# Nanobody variants against a Bacteroidota RNA-binding protein

Target, an RNA-binding protein from Bacteroidota (possibly a single domain of it): MNNLELKNLVNTFLKENKLEKGLLNIEVKKAWFELMNNGVANYTTDVSLRKKTLYIKLSSPALKEELSYGKEKLIKLINERLKENVVEKIILN

Starting nanobody (VHH), numbered sequentially along the chain: QLQLVESGGGLVQAGGSMRLSCAASRNILLFEMGWHRQAPGKQRELVAKIIFGETDYADSVKGRFTISRDNTKNTVYLQMNSLKVEDTAVYYCAARSFSTDDLYWGQGTQVTVSS

This is the structural model for those sequences.
Amino acid sequence: MNNLELKNLVNTFLKENKLEKGLLNIEVKKAWFELMNNGVANYTTDVSLRKKTLYIKLSSPALKEELSYGKEKLIKLINERLKENVVEKIILN
Amino acid sequence: QLQLVESGGGLVQAGGSMRLSCAASRNILLFEMGWHRQAPGKQRELVAKIIFGETDYADSVKGRFTISRDNTKNTVYLQMNSLKVEDTAVYYCAARSFSTDDLYWGQGTQVTVSS
């Protein structure tokens, strides 16, 4: 394998991994808003996934507190909708 | 501290439709809401439940019954179509707190399906 062929292979791998992470982030955002519907969704100002940690920003301190007591239930519900164990931890900001 | 009041029950002929309502005394956004029923001499059984946007149904009512909620009215509904004599029961509204798992029940409403 020559130097140019190796460089192309590495670039293709990096693009595919970046695209896959981007698609997963989109799917997780979609899953959150579909799960939460108009209620909690109306107070959700940001959704992002880093590795297996889901970061949710909520504009309501009361909702943040209440949801914090059920993080394991939220993880179960969102992973069931995604049909795989994408989320291991939720942080509510 | 959550009160639930069912309404909409009564007598209906088999094949007919009926809608039950459950009015809650406070906001139900963070509650799993459900309908249970108890026929004479039988144990109370889950009919349908809803939490956020997720619903689940007993096999015996799938395709015939629909649970829904209106969070602005603090009300949960059970639309019952294609009713059968076997659906005759007292129907109870239930609420389970998302955070504490505290469980609340209404007083029940009678549904009678005649042939």

All structures and binding effects described here are predicted by computation; none has been measured in a laboratory.

Variant 1. L30R, in CDR1 of the starting binder, gives a predicted gain. Leucine rests against target L63 and E66, whereas arginine forms a salt bridge with E66 and lies against target Y69. Pairing with the acidic side chain probably helps, though the pose also shifts: binder N27 and L29 reach target E66, and binder F52 trades target L77 for L67. This variant becomes the incumbent, the best design so far and the base for further mutations.

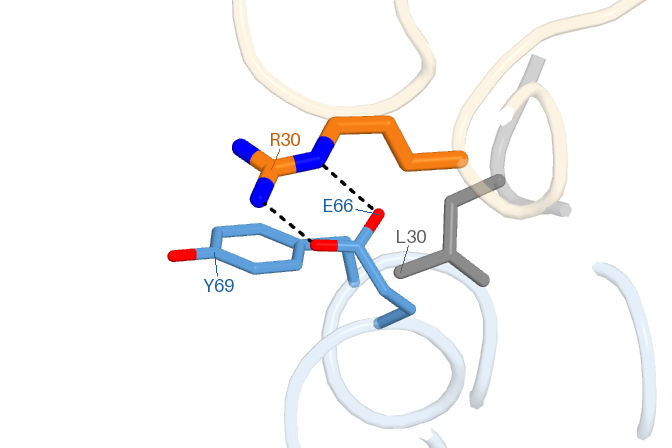
L30R with target E66 and Y69 in blue, the old side chain in gray and the new one in orange, the old binder overlaid on the new pose. Throughout, dashed lines are the polar contacts of just the one model drawn; the text goes by what most predictions agree on, which may be fewer bonds.

Variant 2. With G53S in CDR2, predicted affinity is about unchanged. Serine keeps glycine's backbone-to-backbone hydrogen bond with target L35, adds a side-chain hydrogen bond to that backbone and touches the leucine. A small polar side chain seems to fit here, but the added contacts bring no clear benefit, and the incumbent keeps G53.

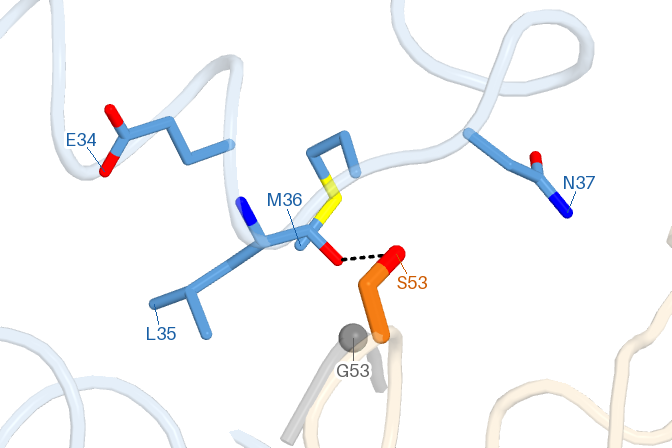
G53S with target E34, L35, M36 and N37.

Variant 3. N27R and R30Q, both in CDR1, produce a large predicted loss. In the incumbent, N27 touches target E66 and R30 pairs with its charge. The variant cannot be placed reliably on the target, so its contacts are unknown. Neutral glutamine cannot keep the salt bridge, a plausible cost, but neither mutation is tested alone. Both are dropped.

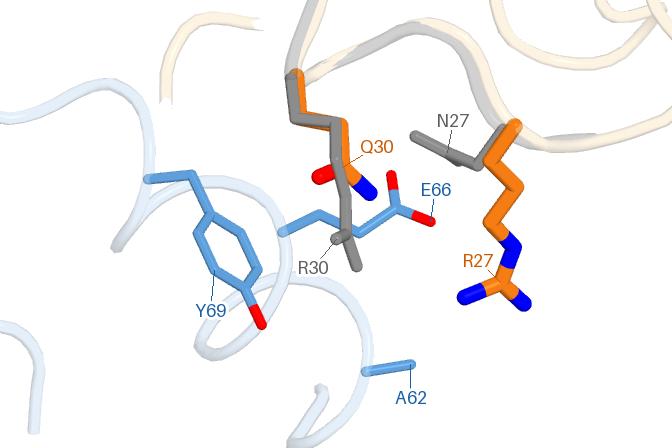
R30Q and N27R with target A62, E66 and Y69.

Variant 4. D56T in CDR2 and L103P in CDR3 are together predicted to be very damaging. Neither original residue holds a steady contact with the target, so the contacts do not explain why the variant lacks a dependable pose. Proline restricts the backbone and could distort the base of CDR3, although D56T may also contribute. The incumbent stands.

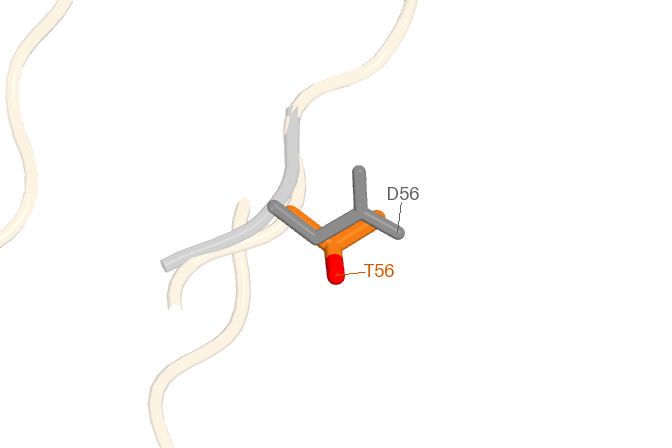
D56T, overlaid on the earlier design's pose, with no target residue near enough to draw.

Variant 5. Predicted affinity falls sharply with I51Q and E54D in CDR2. Both original residues lean on target L77, and E54 also forms a salt bridge with target R81. No trustworthy complex emerges for the variant. Glutamine makes a hydrophobic contact polar, and aspartate holds its charge on a shorter arm; either could matter, and neither is kept.

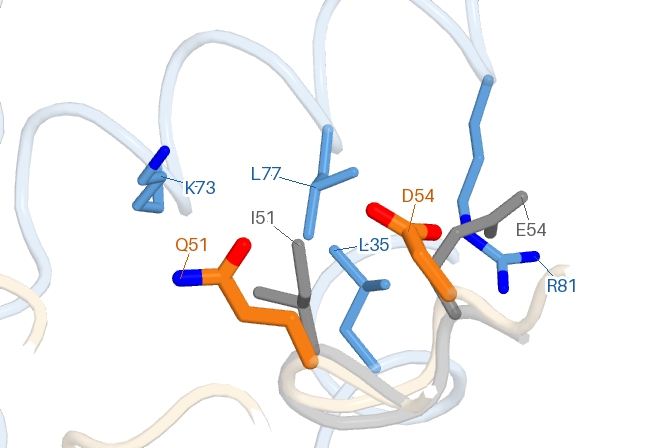
E54D and I51Q, overlaid on the earlier design's pose, with target L35, K73, L77 and R81.

Variant 6. S99R in CDR3 makes a poorer predicted binder and is set aside. Serine and arginine both lie against target Y69, so the contacts offer no direct explanation. One possibility is that a long, positive side chain is unwelcome on a stretch of helix that also carries target K73.

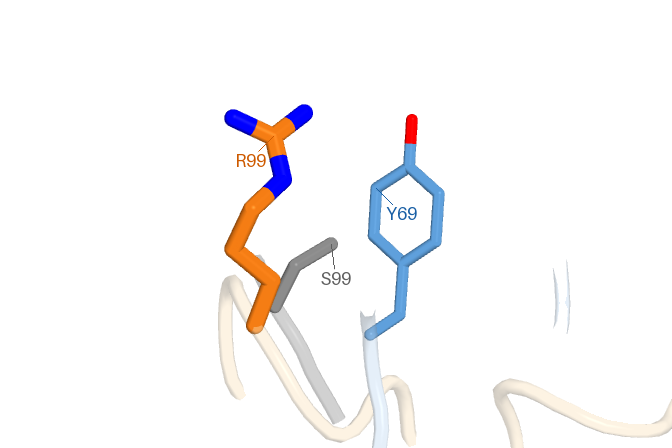
S99R with target Y69.

Variant 7. The predicted effect of F52L in CDR2 is strongly negative. The incumbent's phenylalanine sits among target M36, L67 and L74, a hydrophobic patch formed by helices. With leucine, the binding geometry becomes uncertain. Since leucine is also nonpolar, the patch probably needs the size or flat shape of the ring as well. F52 stays.

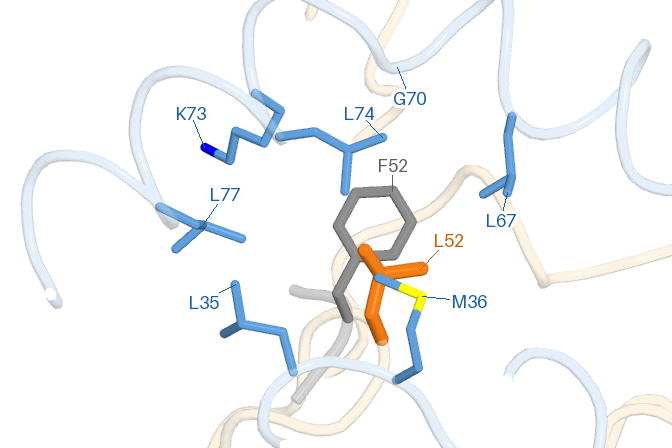
F52L with target L35, M36, L67, G70, K73, L74 and L77.

Variant 8. N27K and R30I in CDR1, I51D in CDR2 and F98Q in CDR3 add up to a large predicted loss. In the incumbent, N27 and R30 engage target E66, I51 meets target L77, and F98 covers target Y69, G70 and K73. The variant has no well-defined pose. It removes a salt-bridging arginine, puts a charge at a hydrophobic contact and gives up an aromatic ring, so no single mutation can be blamed. None carries forward.

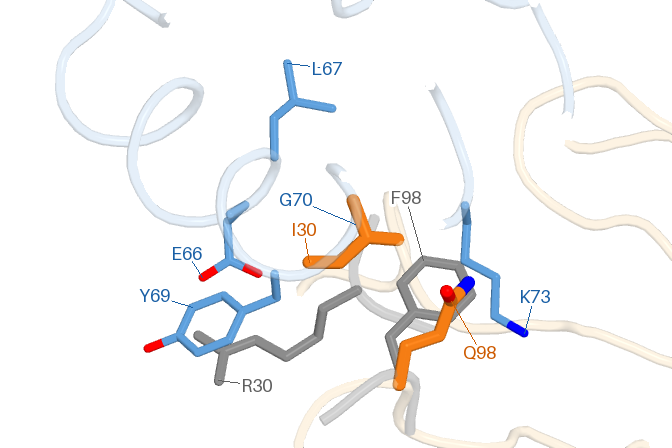
F98Q and R30I, overlaid on the earlier design's pose, with target E66, L67, Y69, G70 and K73.

Variant 9. Combining R30E in CDR1 with E54D in CDR2 yields a far poorer predicted binder. Both positions form salt bridges in the incumbent, R30 with target E66 and E54 with target R81, and the variant's placement is unresolved. Glutamate may repel E66, while the shorter aspartate may struggle to reach R81. Their effects cannot be separated, and both are discarded.

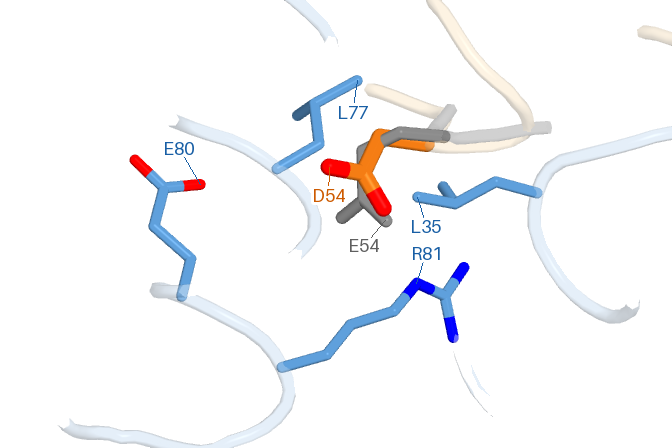
E54D, overlaid on the earlier design's pose, with target L35, L77, E80 and R81.

Variant 10. S99E in CDR3 is predicted to be tolerated, with little change either way. Glutamate touches target Y69 just as serine does. Set beside S99R, this suggests that the position has room for a longer side chain and accepts a negative charge more readily than a positive one. The incumbent keeps S99.

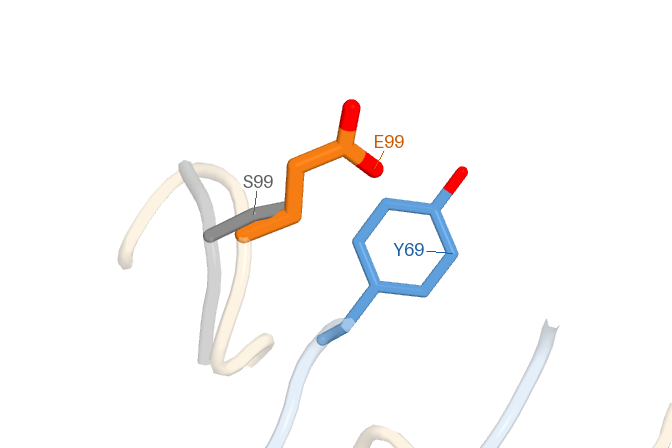
S99E with target Y69.

Variant 11. With R26N in CDR1 and I51W in CDR2, predicted affinity falls steeply. R26 only grazes target E66, and asparagine has no lasting contact. I51 rests on target L77, whereas tryptophan lies across target L67, G70, K73 and L74. The pose shifts: binder N27 and L29 leave target E66, L29 moves to target G39, Y43 and L63, and binder R30 loses target Y69. The bulky ring may compete for surface used by binder F52 and F98, though its effect is not isolated. The incumbent is unchanged.

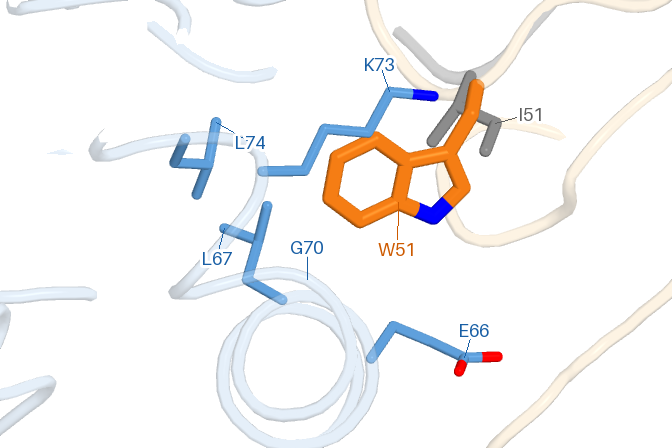
I51W with target E66, L67, G70, K73 and L74, the old binder overlaid on the new pose.

Variant 12. G53W in CDR2 is predicted to be severely damaging. Glycine comes close enough to target L35 for their backbones to hydrogen-bond, while the tryptophan variant finds no convincing fit. Given that serine is tolerated, the likely problem is too much bulk at a point of close approach. The mutation is dropped.

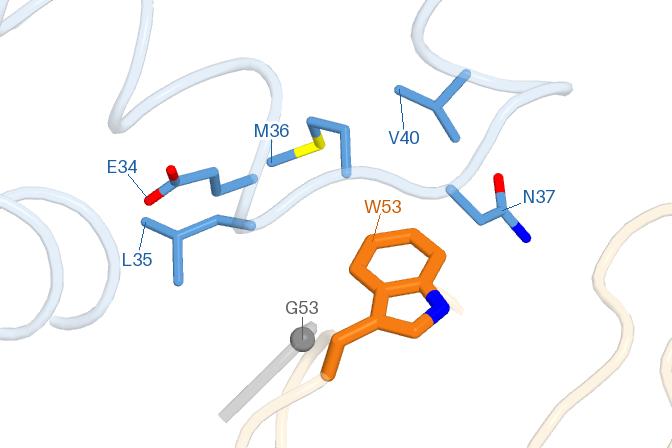
G53W with target E34, L35, M36, N37 and V40.

Variant 13. L29V and R30L in CDR1, G53S in CDR2 and S97R in CDR3 together make a better predicted binder. Where S97 has no steady contact, R97 forms a salt bridge with target E66, taking over from R30, and the restored L30 nestles against target L63, E66 and L67. V29 touches target G39 in place of V40 and E66, and S53 adds its hydrogen bond to the backbone of target L35. The pose shifts, bringing binder F52 onto target V40 and L77. Supplying the charge from CDR3 may free position 30 for hydrophobic contact, but the gain belongs to the set. All four mutations enter the new incumbent.

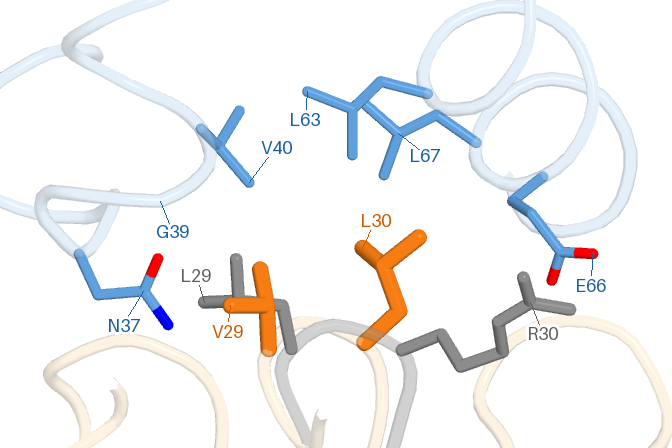
R30L and L29V with target N37, G39, V40, L63, E66 and L67, the old binder overlaid on the new pose.

Variant 14. F52Y and S53L in CDR2, with S99R and D101E in CDR3, have a strongly negative predicted effect. In the incumbent, F52 fills the hydrophobic patch, S53 hydrogen-bonds to target L35, S99 hydrogen-bonds to target E66, and D101 pairs with target K73. The new contacts cannot be assigned with confidence. Leucine lacks serine's hydroxyl, and S99R is already unfavorable in variant 6, but any of the four could contribute. None is retained.

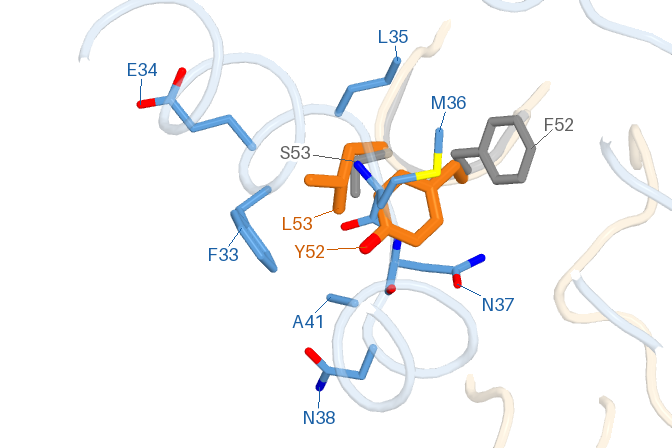
F52Y and S53L, overlaid on the earlier design's pose, with target F33, E34, L35, M36, N37, N38 and A41.

Variant 15. L30V in CDR1 and F52W in CDR2 bring a predicted loss. Valine keeps leucine's contact with target E66 but no longer reaches L63 or L67. Tryptophan retains phenylalanine's contacts with target M36, V40, L67, L74 and L77 and extends to L35 and N37. The lost hydrophobic contact at binder position 30 may outweigh this wider coverage, or the larger ring may itself fit less comfortably. The incumbent stands.

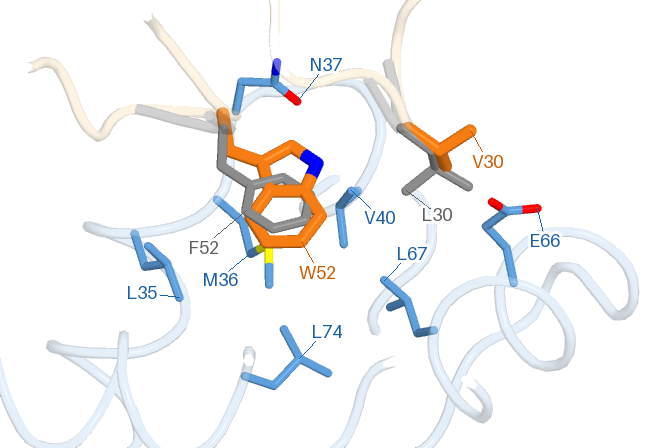
F52W and L30V with target L35, M36, N37, V40, E66, L67 and L74.

Variant 16. F52Y alone, in CDR2, makes a much poorer predicted binder. Phenylalanine is surrounded by target M36, V40, L67, L74 and L77, all nonpolar, and tyrosine leaves the pose in doubt. The only addition is a hydroxyl, which is probably costly to bury without a hydrogen-bond partner. This mutation could be enough to account for variant 14. F52 is kept.

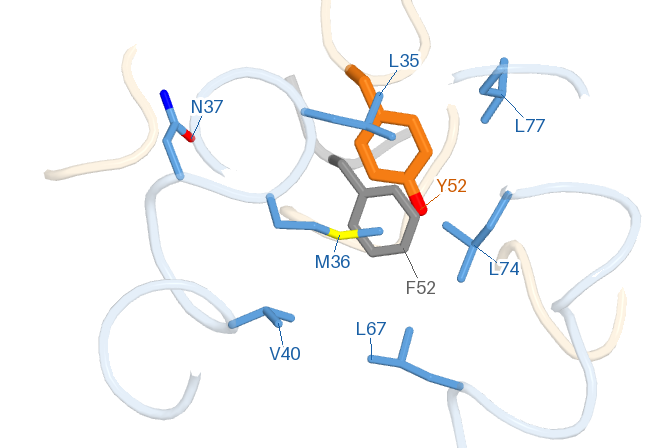
F52Y with target L35, M36, N37, V40, L67, L74 and L77.

Variant 17. With V29L in CDR1 and S99Y in CDR3, predicted affinity rises. Valine touches only target G39, while leucine spans target N38, G39 and V40 and makes a backbone hydrogen bond to N38. Tyrosine preserves serine's hydrogen bond to target E66 and its contacts with E66 and Y69. Binder S53 and framework N71 gain hydrogen bonds to the backbone of target N38, and binder F52 now touches that residue too. Some contacts lapse, including the backbone hydrogen bond from binder F98 to target K73. A closer hold on the N38 loop may explain the gain, though neither mutation is isolated. Both pass into the new incumbent.

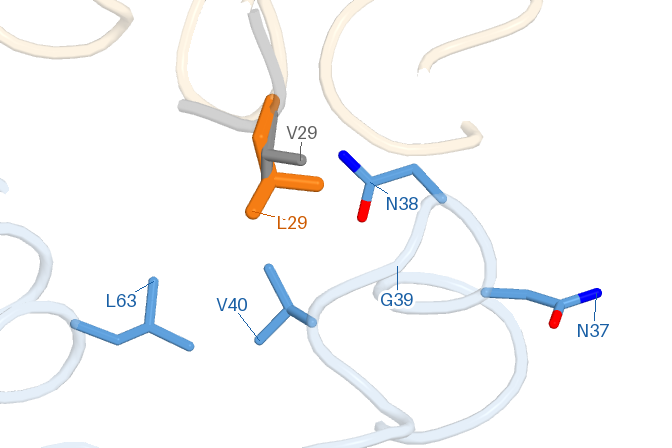
V29L with target N37, N38, G39, V40 and L63.

Variant 18. L29F in CDR1 and Y99S in CDR3 result in a large predicted loss. Phenylalanine keeps only the contact with target G39, and binder F52, S53 and N71 all let go of target N38. Serine has the same partners as tyrosine, and renewed bonds from binder F98 and D101 to target K73 do not compensate. The rigid ring at position 29 probably suits the target loop less well than leucine, although removing Y99 may cost something too. Neither mutation is adopted.

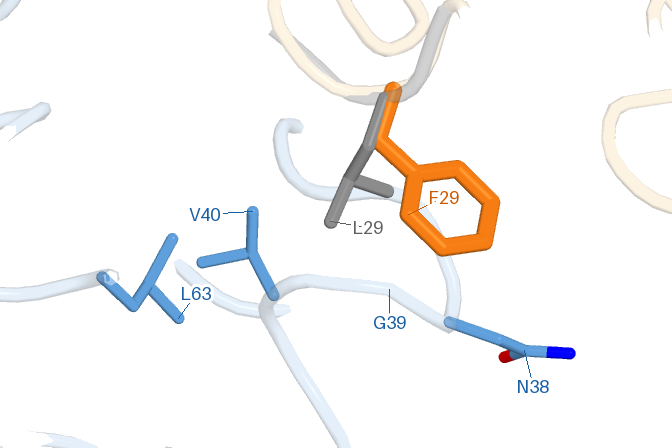
L29F with target N38, G39, V40 and L63.

The best design overall is variant 17: QLQLVESGGGLVQAGGSMRLSCAASRNILLFEMGWHRQAPGKQRELVAKIIFSETDYADSVKGRFTISRDNTKNTVYLQMNSLKVEDTAVYYCAARRFYTDDLYWGQGTQVTVSS

It differs from the start by G53S, S97R and S99Y and is a far better predicted binder, with a confidently modelled interface.

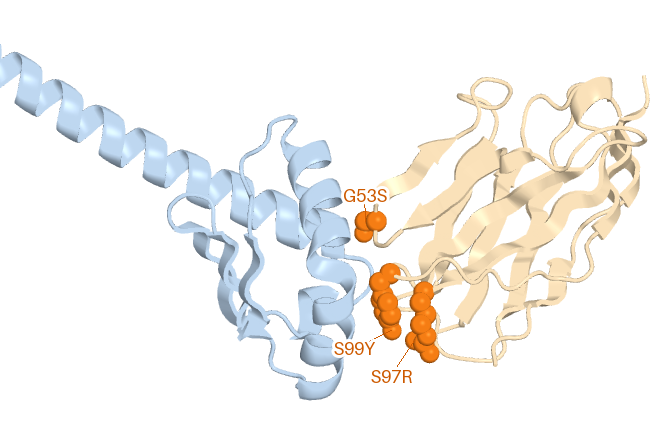
The whole final complex, with the target in pale blue, the binder in pale orange and the side chains that differ from the start as orange spheres.

The predictions favor a binder that covers the target's hydrophobic helical surface and makes polar contacts around it. Phenylalanine at binder position 52 is central, meeting target L35, M36, L67, L74 and L77; leucine or tyrosine there causes a large predicted loss. Binder L30, I51 and F98 extend this nonpolar face. The predictions also favor an arginine paired with target E66, from binder position 30 or, in the best design, 97. Binder E54 pairs with target R81, though its importance is tested only in combinations.

Near target L35 and the N38 loop, the favored design has leucine at binder position 29 and a small residue at 53, where serine offers hydrogen bonds to the target backbone. At binder position 99 it has tyrosine, against target E66 and Y69. The predictions argue against tryptophan at 53 and arginine at 99. With less certainty, because these mutations come only in combinations, they also disfavor phenylalanine at 29, glutamate or valine at 30, polar or very bulky residues at 51, aspartate at 54 and proline at 103.